# Side-chain replacements in an antibody Fv directed at a PIN domain-containing protein

The target was a bacterial PIN domain-containing protein.

Target sequence: MTFTVVYDANVLFPSVLRDVLIRVARMGLNRARWSELILDEVFDSISKKQPGLDANKLARTRKLMCQAVPDCLVETQAIQTLVPALTLPDPDDRHVLAAAILAGAQVIVTTNLKDFPPDELTKFRIEAKHPDAFLQDIYHLDGALMHQAVSEAAAAYKNPPMTVGELVEHLDSKGLPISASLLRR

Starting Fv, numbered sequentially along each chain: VH: QVQLVQSGPEVKKPGASVKVSCKASGYFFLRYYISWVRQAPGQGLEWLGWIHVSKGETNYAQKFQGRVTMTTDTSTSTASMELRSLRSDDTAVYYCARSPILGKFLKGNDFDGRLDPWGQGTLVTVSS VL: DIQMTQSPVSLSASVGDRVTITCRASQSIGHDLNWYQQKPGRAPKLLIYYALTRQTGGPSRFSGRGSETEFSLTISSLQPEDFATYYCQQDYNRRLTFGQGTKLEIK

A model of the two together, with the target as the first chain:
Amino acid sequence: MTFTVVYDANVLFPSVLRDVLIRVARMGLNRARWSELILDEVFDSISKKQPGLDANKLARTRKLMCQAVPDCLVETQAIQTLVPALTLPDPDDRHVLAAAILAGAQVIVTTNLKDFPPDELTKFRIEAKHPDAFLQDIYHLDGALMHQAVSEAAAAYKNPPMTVGELVEHLDSKGLPISASLLRR
Amino acid sequence: QVQLVQSGPEVKKPGASVKVSCKASGYFFLRYYISWVRQAPGQGLEWLGWIHVSKGETNYAQKFQGRVTMTTDTSTSTASMELRSLRSDDTAVYYCARSPILGKFLKGNDFDGRLDPWGQGTLVTVSS
Amino acid sequence: DIQMTQSPVSLSASVGDRVTITCRASQSIGHDLNWYQQKPGRAPKLLIYYALTRQTGGPSRFSGRGSETEFSLTISSLQPEDFATYYCQQDYNRRLTFGQGTKLEIK
């Protein structure tokens, strides 16, 4: 049995966290969903922050994410139709909530919890969770598969190579101290 | 196919107003800015302002402050620009163009004013 | 309020030539600079954004360089379709400013 989760753009933007979250989903620990709109936000932001990065390379990365999680996309037109009916503190976040409603998701994984107040989300039986809290739940669901996901993510880095320990310390440095502590075991 | 299709040419007299429209298709209108840029005959490009489609917030170039109004109609995915108190030196081709709204998870005051795509342009002629 | 000054205003070149167009900002703008190509009677087309990044599907012969106040666009080997007017544009301060343009003509 697998619960459905929407990944917000801010958890897909950092490459290491993105890779861990995708591998966790590929191992069946959750059903990951996102949208072309979430990916637009991710890749428009990456292109602005990495001068000289080839736009064709970004397009390839985007394609590979969707290939890695083949059932990931929530349909864009349905999202657009639903957005005007939603209220959030920032109207620019409504497309993420719309994706979660349409996906039948239980969780939105986001670093910006303030943007998804419980008052607005509990109407739809959706909870916003920080990625550290989300990965803690995944660890308690199946710690062995969680370790395997992290090990495979680390093994994918080539230049320079990354050890599991280095990946875990990277997660700690990026605001995931509880997940890092669990993975040191 | 991402497209911006603009309204047809206009001929106006000095002192009048003009409203140029820009219909978007092929993308999520609410996740973008729309900028307006003009080009007088034989001249370069001049930015008039932008509108944040979702919030309705505007930023006008100082030269046009008080003469320009930018609006959107999200039900028709249409942006409009009205320029008032027209003068002969307002004769130009007026373009709409799209910029992405960046994620607020970026540090600092990040803004992205890259313009892609552009509408086909609307010639506005101001003459007696 | 940020002034963008392009150089040269016009130039003539032959097919196969290497051409460089420069753009100077009146203050430091980091990498917040975009380059456009415009052919007569057509809308501008984005070539380079964030100073260095080629637009998806753009030809590899176009490259951007620079940061802060000094920027350049280089065409490594001119093709017949490259004869056009080129504009730089800053987007640093949530307001947009264009350079005056550089017309590239066939010699």
């Amino acid at each position: 049995m697998t619960f459905t989760v929407v990944y917000d753009a801010n958890v897909l933007f950092p490459s290491v966290l993105r890779d861990v979250l995708i591998r966790v989903a590929r191992m069946g620990l959750n059903r990951a969903r996102w949208s072309e709109l979430i990916l637009d936000e991710v890749f428009d932001s990456i292109s602005k922050k990495q001068p000289g990065l080839d736009a064709n390379k970004l397009a390839r990365t985007r394609k590979l994410m969707c290939q890695a999680v083949p059932d990931c996309l929530v349909e864009t037109q349905a999202i657009q139709t639903l957005v005007p009916a939603l209220t959030l503190p920032d109207p620019d976040d409504r497309h993420v909530l719309a994706a979660a409603i349409l996906a039948g998701a239980q969780v939105i994984v986001t670093t910006n919890l303030k943007d998804f107040p419980p008052d607005e989300l509990t109407k739809f039986r959706i909870e916003a969770k920080h990625p550290d809290a989300f990965l803690q739940d995944i660890y308690h669901l199946d710690g062995a598969l969680m370790h395997q996901a992290v090990s495979e993510a680390a093994a994918a880095y080539k230049n320079p190579p990354m050890t599991v320990g280095e990946l875990v310390e990277h997660l700690d440095s990026k605001g995931l101290p509880i997940s890092a502590s669990l993975l040191r075991r | 196919q991402v497209q911006l299709v603009q309204s047809g040419p206009e001929v106006k007299k000095p002192g009048a107003s003009v409203k140029v429209s820009c219909k978007a298709s092929g993308y999520f209108f609410l996740r973008y800015y729309i900028s307006w840029v003009r080009q007088a005959p034989g001249q370069g490009l001049e930015w008039l302002g932008w509108i944040h489609v979702s919030k309705g917030e505007t930023n006008y170039a100082q030269k046009f402050q008080g003469r320009v109004t930018m609006t959107t109609d999200t039900s028709t995915s249409t942006a409009s620009m009205e320029l008032r108190s027209l003068r002969s030196d307002d004769t130009a081709v007026y373009y709409c163009a799209r910029s992405p709204i960046l994620g607020k998870f970026l540090k600092g005051n990040d803004f992205d004013g890259r313009l892609d795509p552009w509408g086909q342009g609307t010639l506005v002629t101001v003459s007696s | 309020d940020i002034q963008m000054t392009q150089s040269p205003v016009s130039l003539s070149a032959s097919v196969g030539d290497r051409v460089t167009i420069t753009c100077r900002a009146s203050q430091s703008i980091g990498h917040d600079l975009n380059w456009y190509q415009q052919k007569p009677g057509r809308a501008p087309k984005l070539l380079i954004y964030y100073a260095l990044t080629r637009q998806t599907g753009g030809p590899s012969r176009f490259s951007g360089r620079g940061s802060e106040t000094e920027f350049s666009l280089t065409i490594s080997s001119l093709q017949p379709e490259d004869f056009a007017t080129y504009y730089c544009q800053q987007d640093y301060n949530r307001r947009l400013t264009f350079g005056q343009g550089t017309k590239l003509e066939i010699k």

All structures and binding outcomes described here were computational predictions rather than measurements.

## Round 1. Heavy D112→N

Heavy D112, in CDR-H3, lay against target K48. Incorporating D112→N was predicted to boost affinity, and the variant became the running best. N112 only grazed target D44, but heavy R31 and I101 gained contacts with target D92 and heavy K55 paired with target D90, while heavy P100, G103 and R114 lost contacts. Removing a negative charge near D44 may have relieved repulsion.

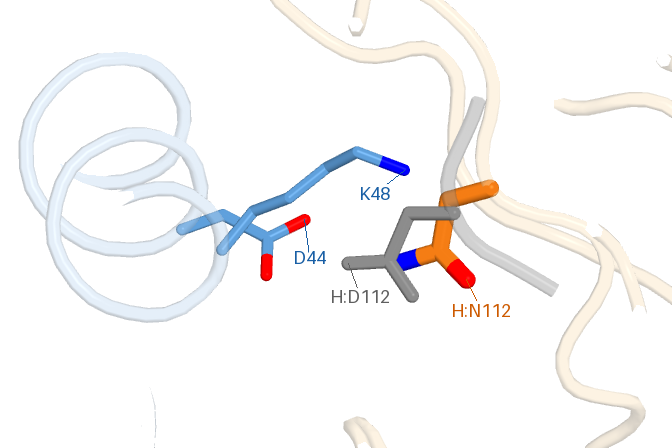
Heavy D112→N, with the old side chain in gray, the new one in orange, and target D44 and K48 in blue. Only one of the repeated predictions is pictured each time, with dashes for its possible hydrogen bonds; the discussion ignores those that don't recur across predictions.

## Round 2. Heavy R31→Y

Heavy R31, in CDR-H1, formed a salt bridge with target E41, hydrogen-bonded to the D92 backbone and touched H95. The predicted binding call for R31→Y was a loss, so arginine stayed. Tyrosine rested against target D92 and H95 without either polar interaction, and the bridge from heavy K55 to target D90 disappeared. A neutral ring probably could not replace the charge pairing with E41.

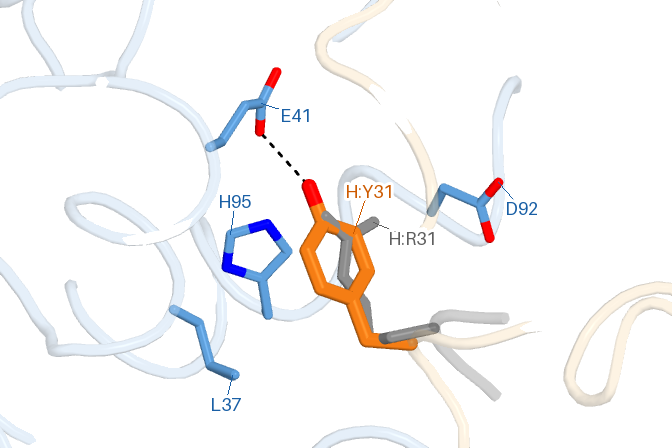
Heavy R31→Y with target L37, E41, D92 and H95.

## Round 3. Heavy S54→K

Heavy S54, in CDR-H2, hydrogen-bonded to target D92. With the running best as the baseline, S54→K sharply lowered predicted affinity and was dropped. The variant could not be placed reliably on the target, so its contacts were unknown. Despite its complementary charge, lysine may have been too long for this site.

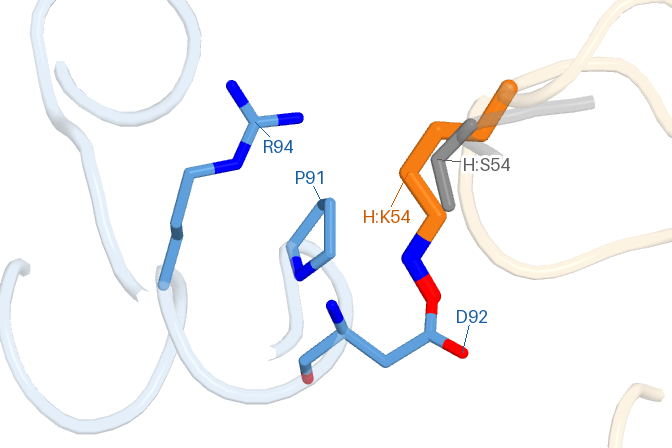
Heavy S54→K with target P91, D92 and R94.

## Round 4. Heavy P100→R/F105→D

In CDR-H3, heavy P100 grazed target D44, while heavy F105 nestled against target A9, N10, F13 and S45. In comparison to the running best, the binder carrying P100→R/F105→D showed a large loss of predicted affinity and was discarded. No dependable binding arrangement emerged. Placing a carboxylate on a partly nonpolar patch could have been costly, as could losing proline's restraint on the loop, but the two effects were not separated.

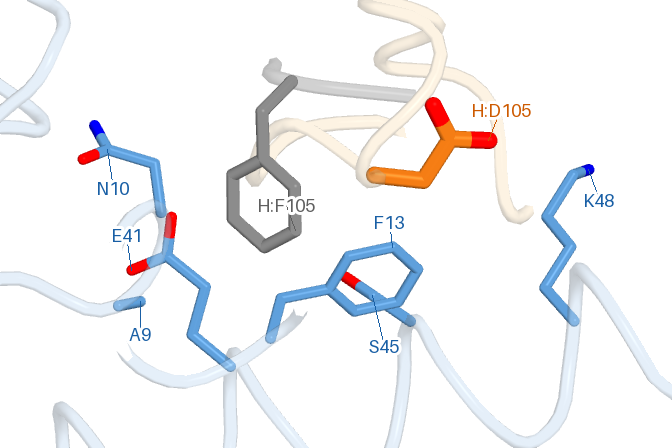
Heavy F105→D, overlaid on the earlier design's pose, with target A9, N10, F13 and S45.

## Round 5. Heavy H52→F

Heavy H52, in CDR-H2, hydrogen-bonded to target D92. Owing to H52→F, the modelled complex weakened greatly, and histidine was retained. Phenylalanine touched D92 without a hydrogen bond, and heavy I101 lost its contact there. The nonpolar ring probably deprived the carboxylate of a needed donor.

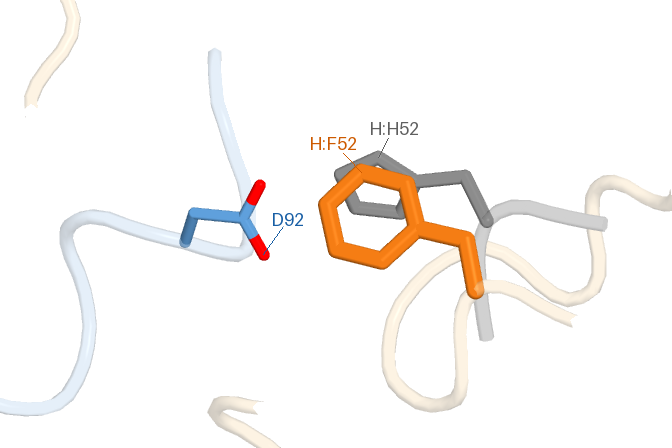
Heavy H52→F with target D92.

## Round 6. Heavy I101→V/D110→P

In CDR-H3, heavy I101 lay against target D92, whereas heavy D110 had no persistent target contact. Incorporating I101→V/D110→P boosted predicted affinity, and both replacements were carried forward. V101 only brushed D92 and P110 made no lasting contact, so the contacts did not explain the gain. A stiffer loop or less negative charge near an acidic surface may have helped, but neither replacement was tested alone.

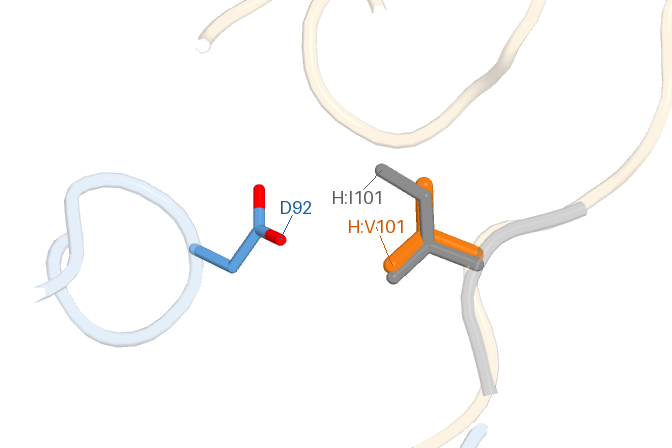
Heavy I101→V with target D92.

## Round 7. Heavy Y27→K

Heavy Y27, in CDR-H1, made marginal contact with target Q80. The computed binding call for Y27→K was essentially no change, and tyrosine stayed. Lysine skimmed target T76, Q77 and Q80. Among other shifts, heavy L30 took over from heavy F28 against target Q80 and V83, suggesting an exchange of roughly equivalent contacts.

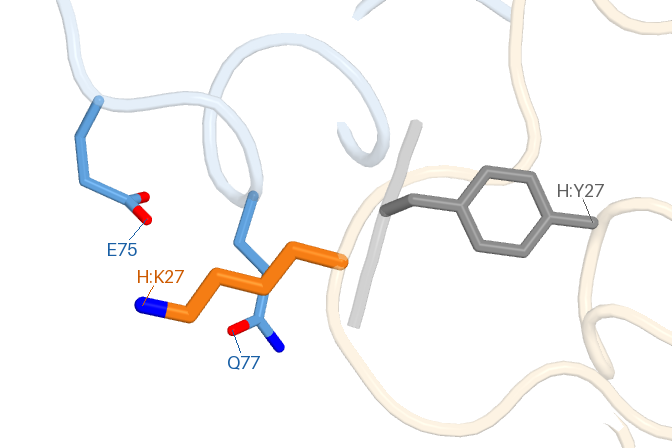
Heavy Y27→K, with the earlier binder overlaid on the new pose, beside target E75 and Q77.

## Round 8. Heavy G103→N

Heavy G103, in CDR-H3, lightly touched target E41 and S45. With the running best as the baseline, G103→N raised predicted affinity and was adopted. Asparagine hydrogen-bonded to target D44 and S45 and leaned on K48. Heavy V101 and light Y50 gained packing, although heavy R31 and K55 lost salt bridges to target D92 and heavy L102 left target K48. The gain probably came from a compact amide reaching polar groups on the helix that glycine could not.

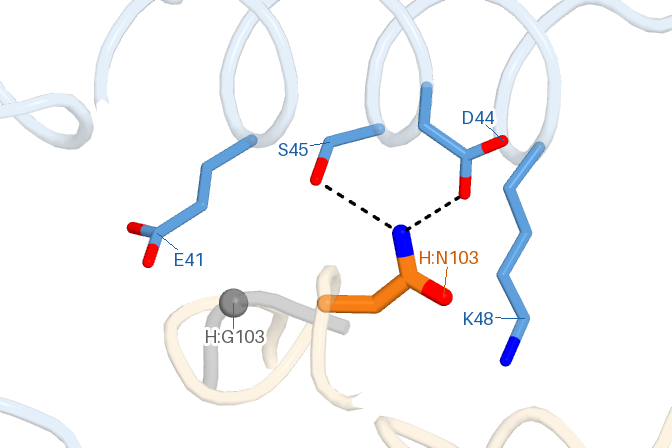
Heavy G103→N with target E41, D44, S45 and K48.

## Round 9. Light Y49→F

Light Y49, a framework residue, grazed target D44. In comparison to the running best, the binder carrying Y49→F showed no appreciable change in predicted affinity and was not kept. Phenylalanine made the same faint contact, suggesting that the hydroxyl contributed little.

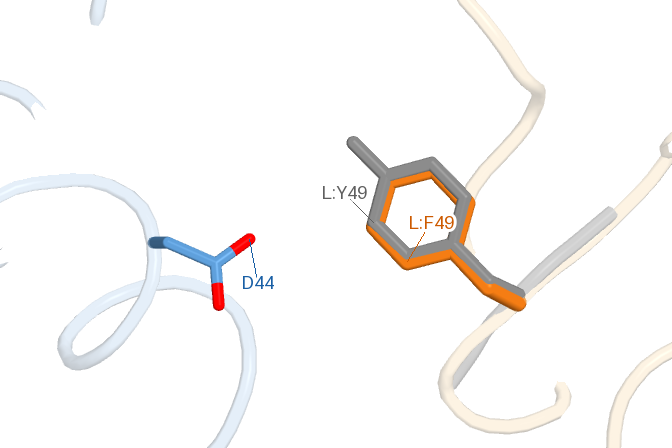
Light Y49→F with target D44.

## Round 10. Light Y50→H

Light Y50, in CDR-L2, hydrogen-bonded to target D44 and lay across D44, S47, K48 and P51. Owing to Y50→H, the complex was predicted to weaken markedly, so tyrosine remained. Histidine hydrogen-bonded to target S47 and the K48 backbone but gave up D44 and P51. Heavy S54 also switched from target D92 to R94, and heavy L106 lost target K49. The smaller ring apparently could not span the same stretch of surface.

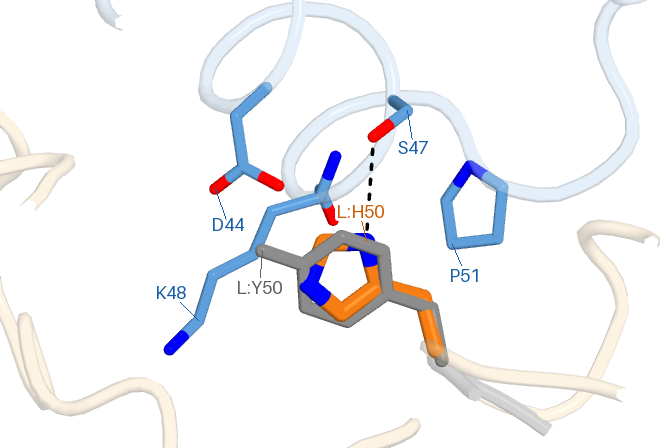
Light Y50→H with target D44, S47, K48 and P51.

## Round 11. Light H31→Y

Light H31, in CDR-L1, rested on target P51. Incorporating H31→Y left predicted affinity about the same, and the replacement was not adopted. Tyrosine also rested on P51, while heavy S54 picked up a contact with target P91. Either ring seemed adequate to cover P51.

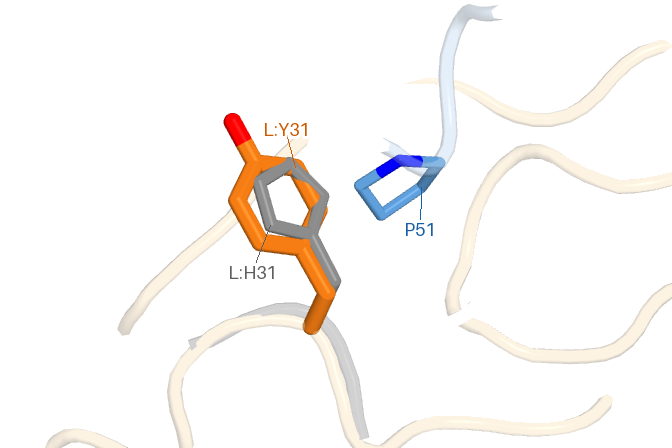
Light H31→Y with target P51.

## Round 12. Heavy N103→K

Heavy N103 hydrogen-bonded to target D44 and S45 and touched K48. The predicted binding call for N103→K was a large loss, and asparagine stayed. Lysine instead contacted target E41 and formed a salt bridge with D93, while heavy V101 and light Y50 lost the packing gained in round 8. The new charge pair apparently did not compensate for two well-placed hydrogen bonds.

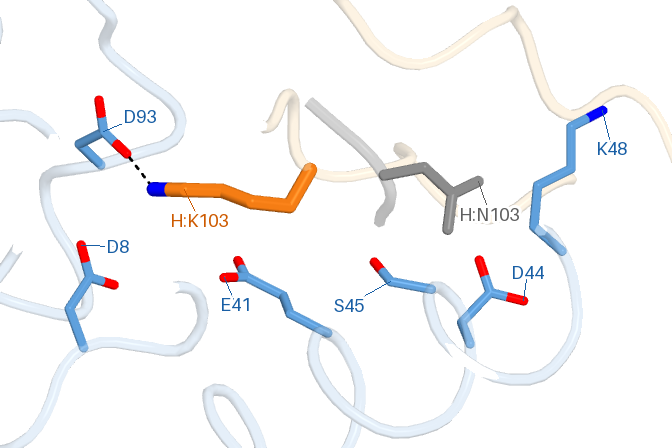
Heavy N103→K with target E41, D44, S45, K48 and D93.

## Round 13. Heavy H52→F

Heavy H52 still hydrogen-bonded to target D92 when H52→F was repeated in the updated background. With the running best as the baseline, it lowered computed affinity steeply and was again dropped. Phenylalanine merely touched D92, and heavy V101, heavy L102 and light Y50 lost packing despite new polar contacts elsewhere. The same outcome in two backgrounds supported the need for a donor here.

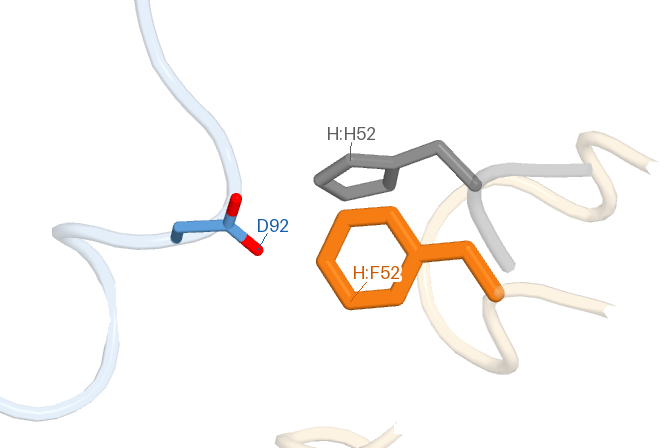
Heavy H52→F beside target D92.

## Round 14. Heavy H52→N

Heavy H52, the hydrogen-bond partner of target D92, was next changed to asparagine. In comparison to the running best, the binder carrying H52→N showed a large loss of predicted affinity and was set aside. Asparagine scarcely reached D92, heavy L106 lost target K49, and light Y50 lost target P51. Together with the phenylalanine results, this suggested that the site needed both histidine's reach and its hydrogen bonding.

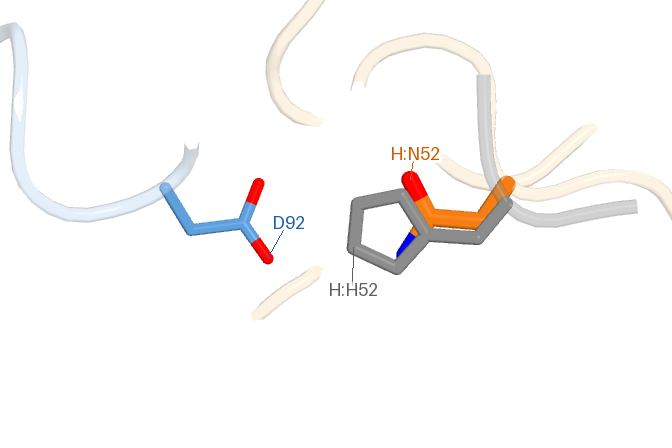
Heavy H52→N with target D92.

## Round 15. Heavy K55→F

Heavy K55, in CDR-H2, formed a salt bridge with target D90 and lay along P91. Owing to K55→F, the modelled complex weakened, and lysine was kept. Phenylalanine preserved only the P91 contact, while heavy S54 lost its bond to target D92 and heavy L106 lost target K49. Nonpolar contact alone was probably a poorer match for this acidic segment.

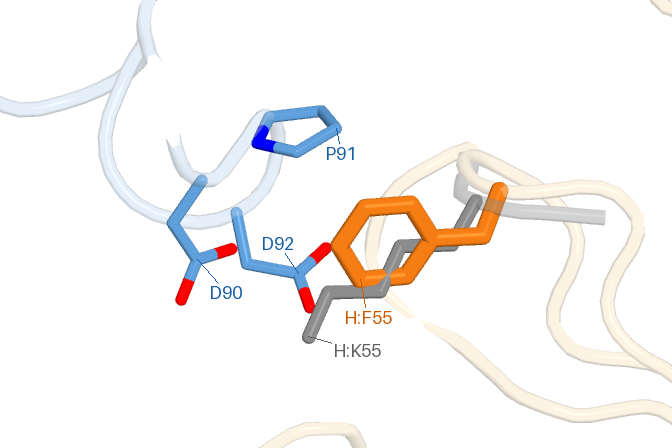
Heavy K55→F with target D90, P91 and D92.

## Round 16. Light D32→G

Light D32, in CDR-L1, only brushed target K48 in the running best. Incorporating D32→G did not appreciably alter predicted affinity, and aspartate remained. Glycine made no persistent target contact. The salt bridge from D32 to K48, seen in the starting design and several poorer variants, therefore seemed dispensable.

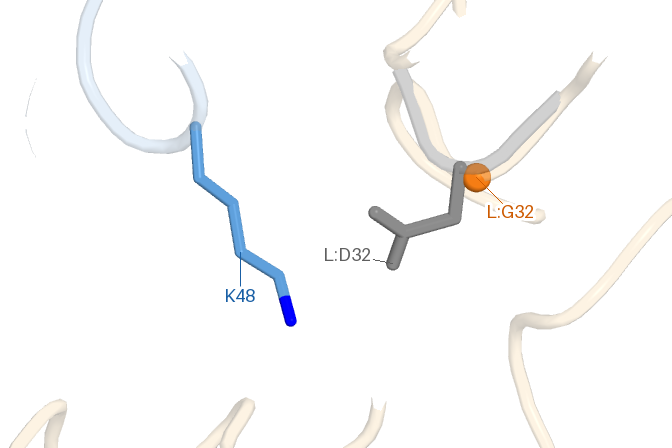
Light D32→G with target K48.

## Round 17. Heavy N112→G

Heavy N112 by now hydrogen-bonded to target D44. The predicted binding call for N112→G was a large loss, so asparagine was retained. Glycine had no stable target contact, the backbone hydrogen bonds from heavy N109 and F111 to target K48 disappeared, and heavy L106 lost target K49. Asparagine probably anchored the loop without aspartate's charge or glycine's flexibility.

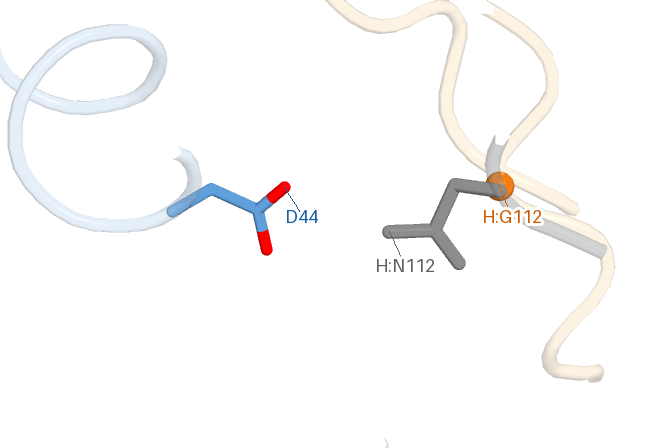
Heavy N112→G with target D44.

## The resulting design and the target's preferences

The best design was that of round 8, carrying heavy I101→V/G103→N/D110→P/D112→N. It was predicted to bind far better than the starting Fv, and its interface was modelled with confidence.

Final sequence: VH: QVQLVQSGPEVKKPGASVKVSCKASGYFFLRYYISWVRQAPGQGLEWLGWIHVSKGETNYAQKFQGRVTMTTDTSTSTASMELRSLRSDDTAVYYCARSPVLNKFLKGNPFNGRLDPWGQGTLVTVSS VL: DIQMTQSPVSLSASVGDRVTITCRASQSIGHDLNWYQQKPGRAPKLLIYYALTRQTGGPSRFSGRGSETEFSLTISSLQPEDFATYYCQQDYNRRLTFGQGTKLEIK

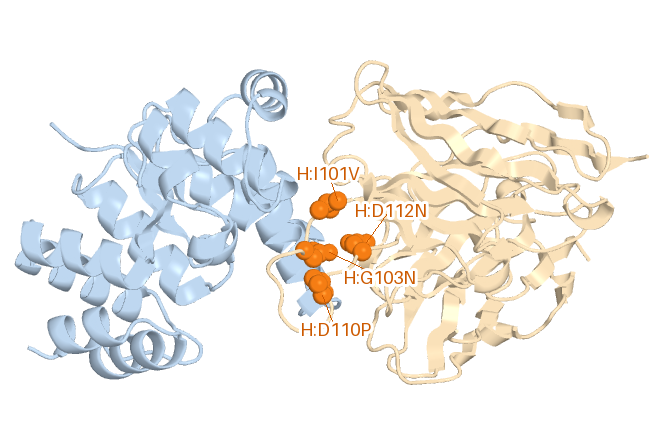
The final complex, with the target in pale blue, the binder in pale orange and the side chains that differ from the start as orange spheres.

The predictions favored neutral amides at heavy 103 and 112, hydrogen-bonding to the target helix at D44, with a tyrosine at light 50 spanning target D44 to P51. Against the acidic target segment D90 to D93, they favored histidine at heavy 52, a small hydroxyl side chain at heavy 54 and lysine at heavy 55, while arginine at heavy 31 paired with target E41. Heavy K104 bridged target D90 and D93, and heavy F105 and L106 covered the patch around target F13, although none of these three was varied alone.

Heavy 27 and light 31, 32 and 49 each tolerated the one replacement tried. The predictions disfavored exchanging the charged side chains at heavy 31 or 55 for aromatic rings, putting lysine at heavy 54 or 103 despite the nearby acids, and giving up the hydrogen bonds from heavy 52, heavy 112 or light 50 to the target's aspartates.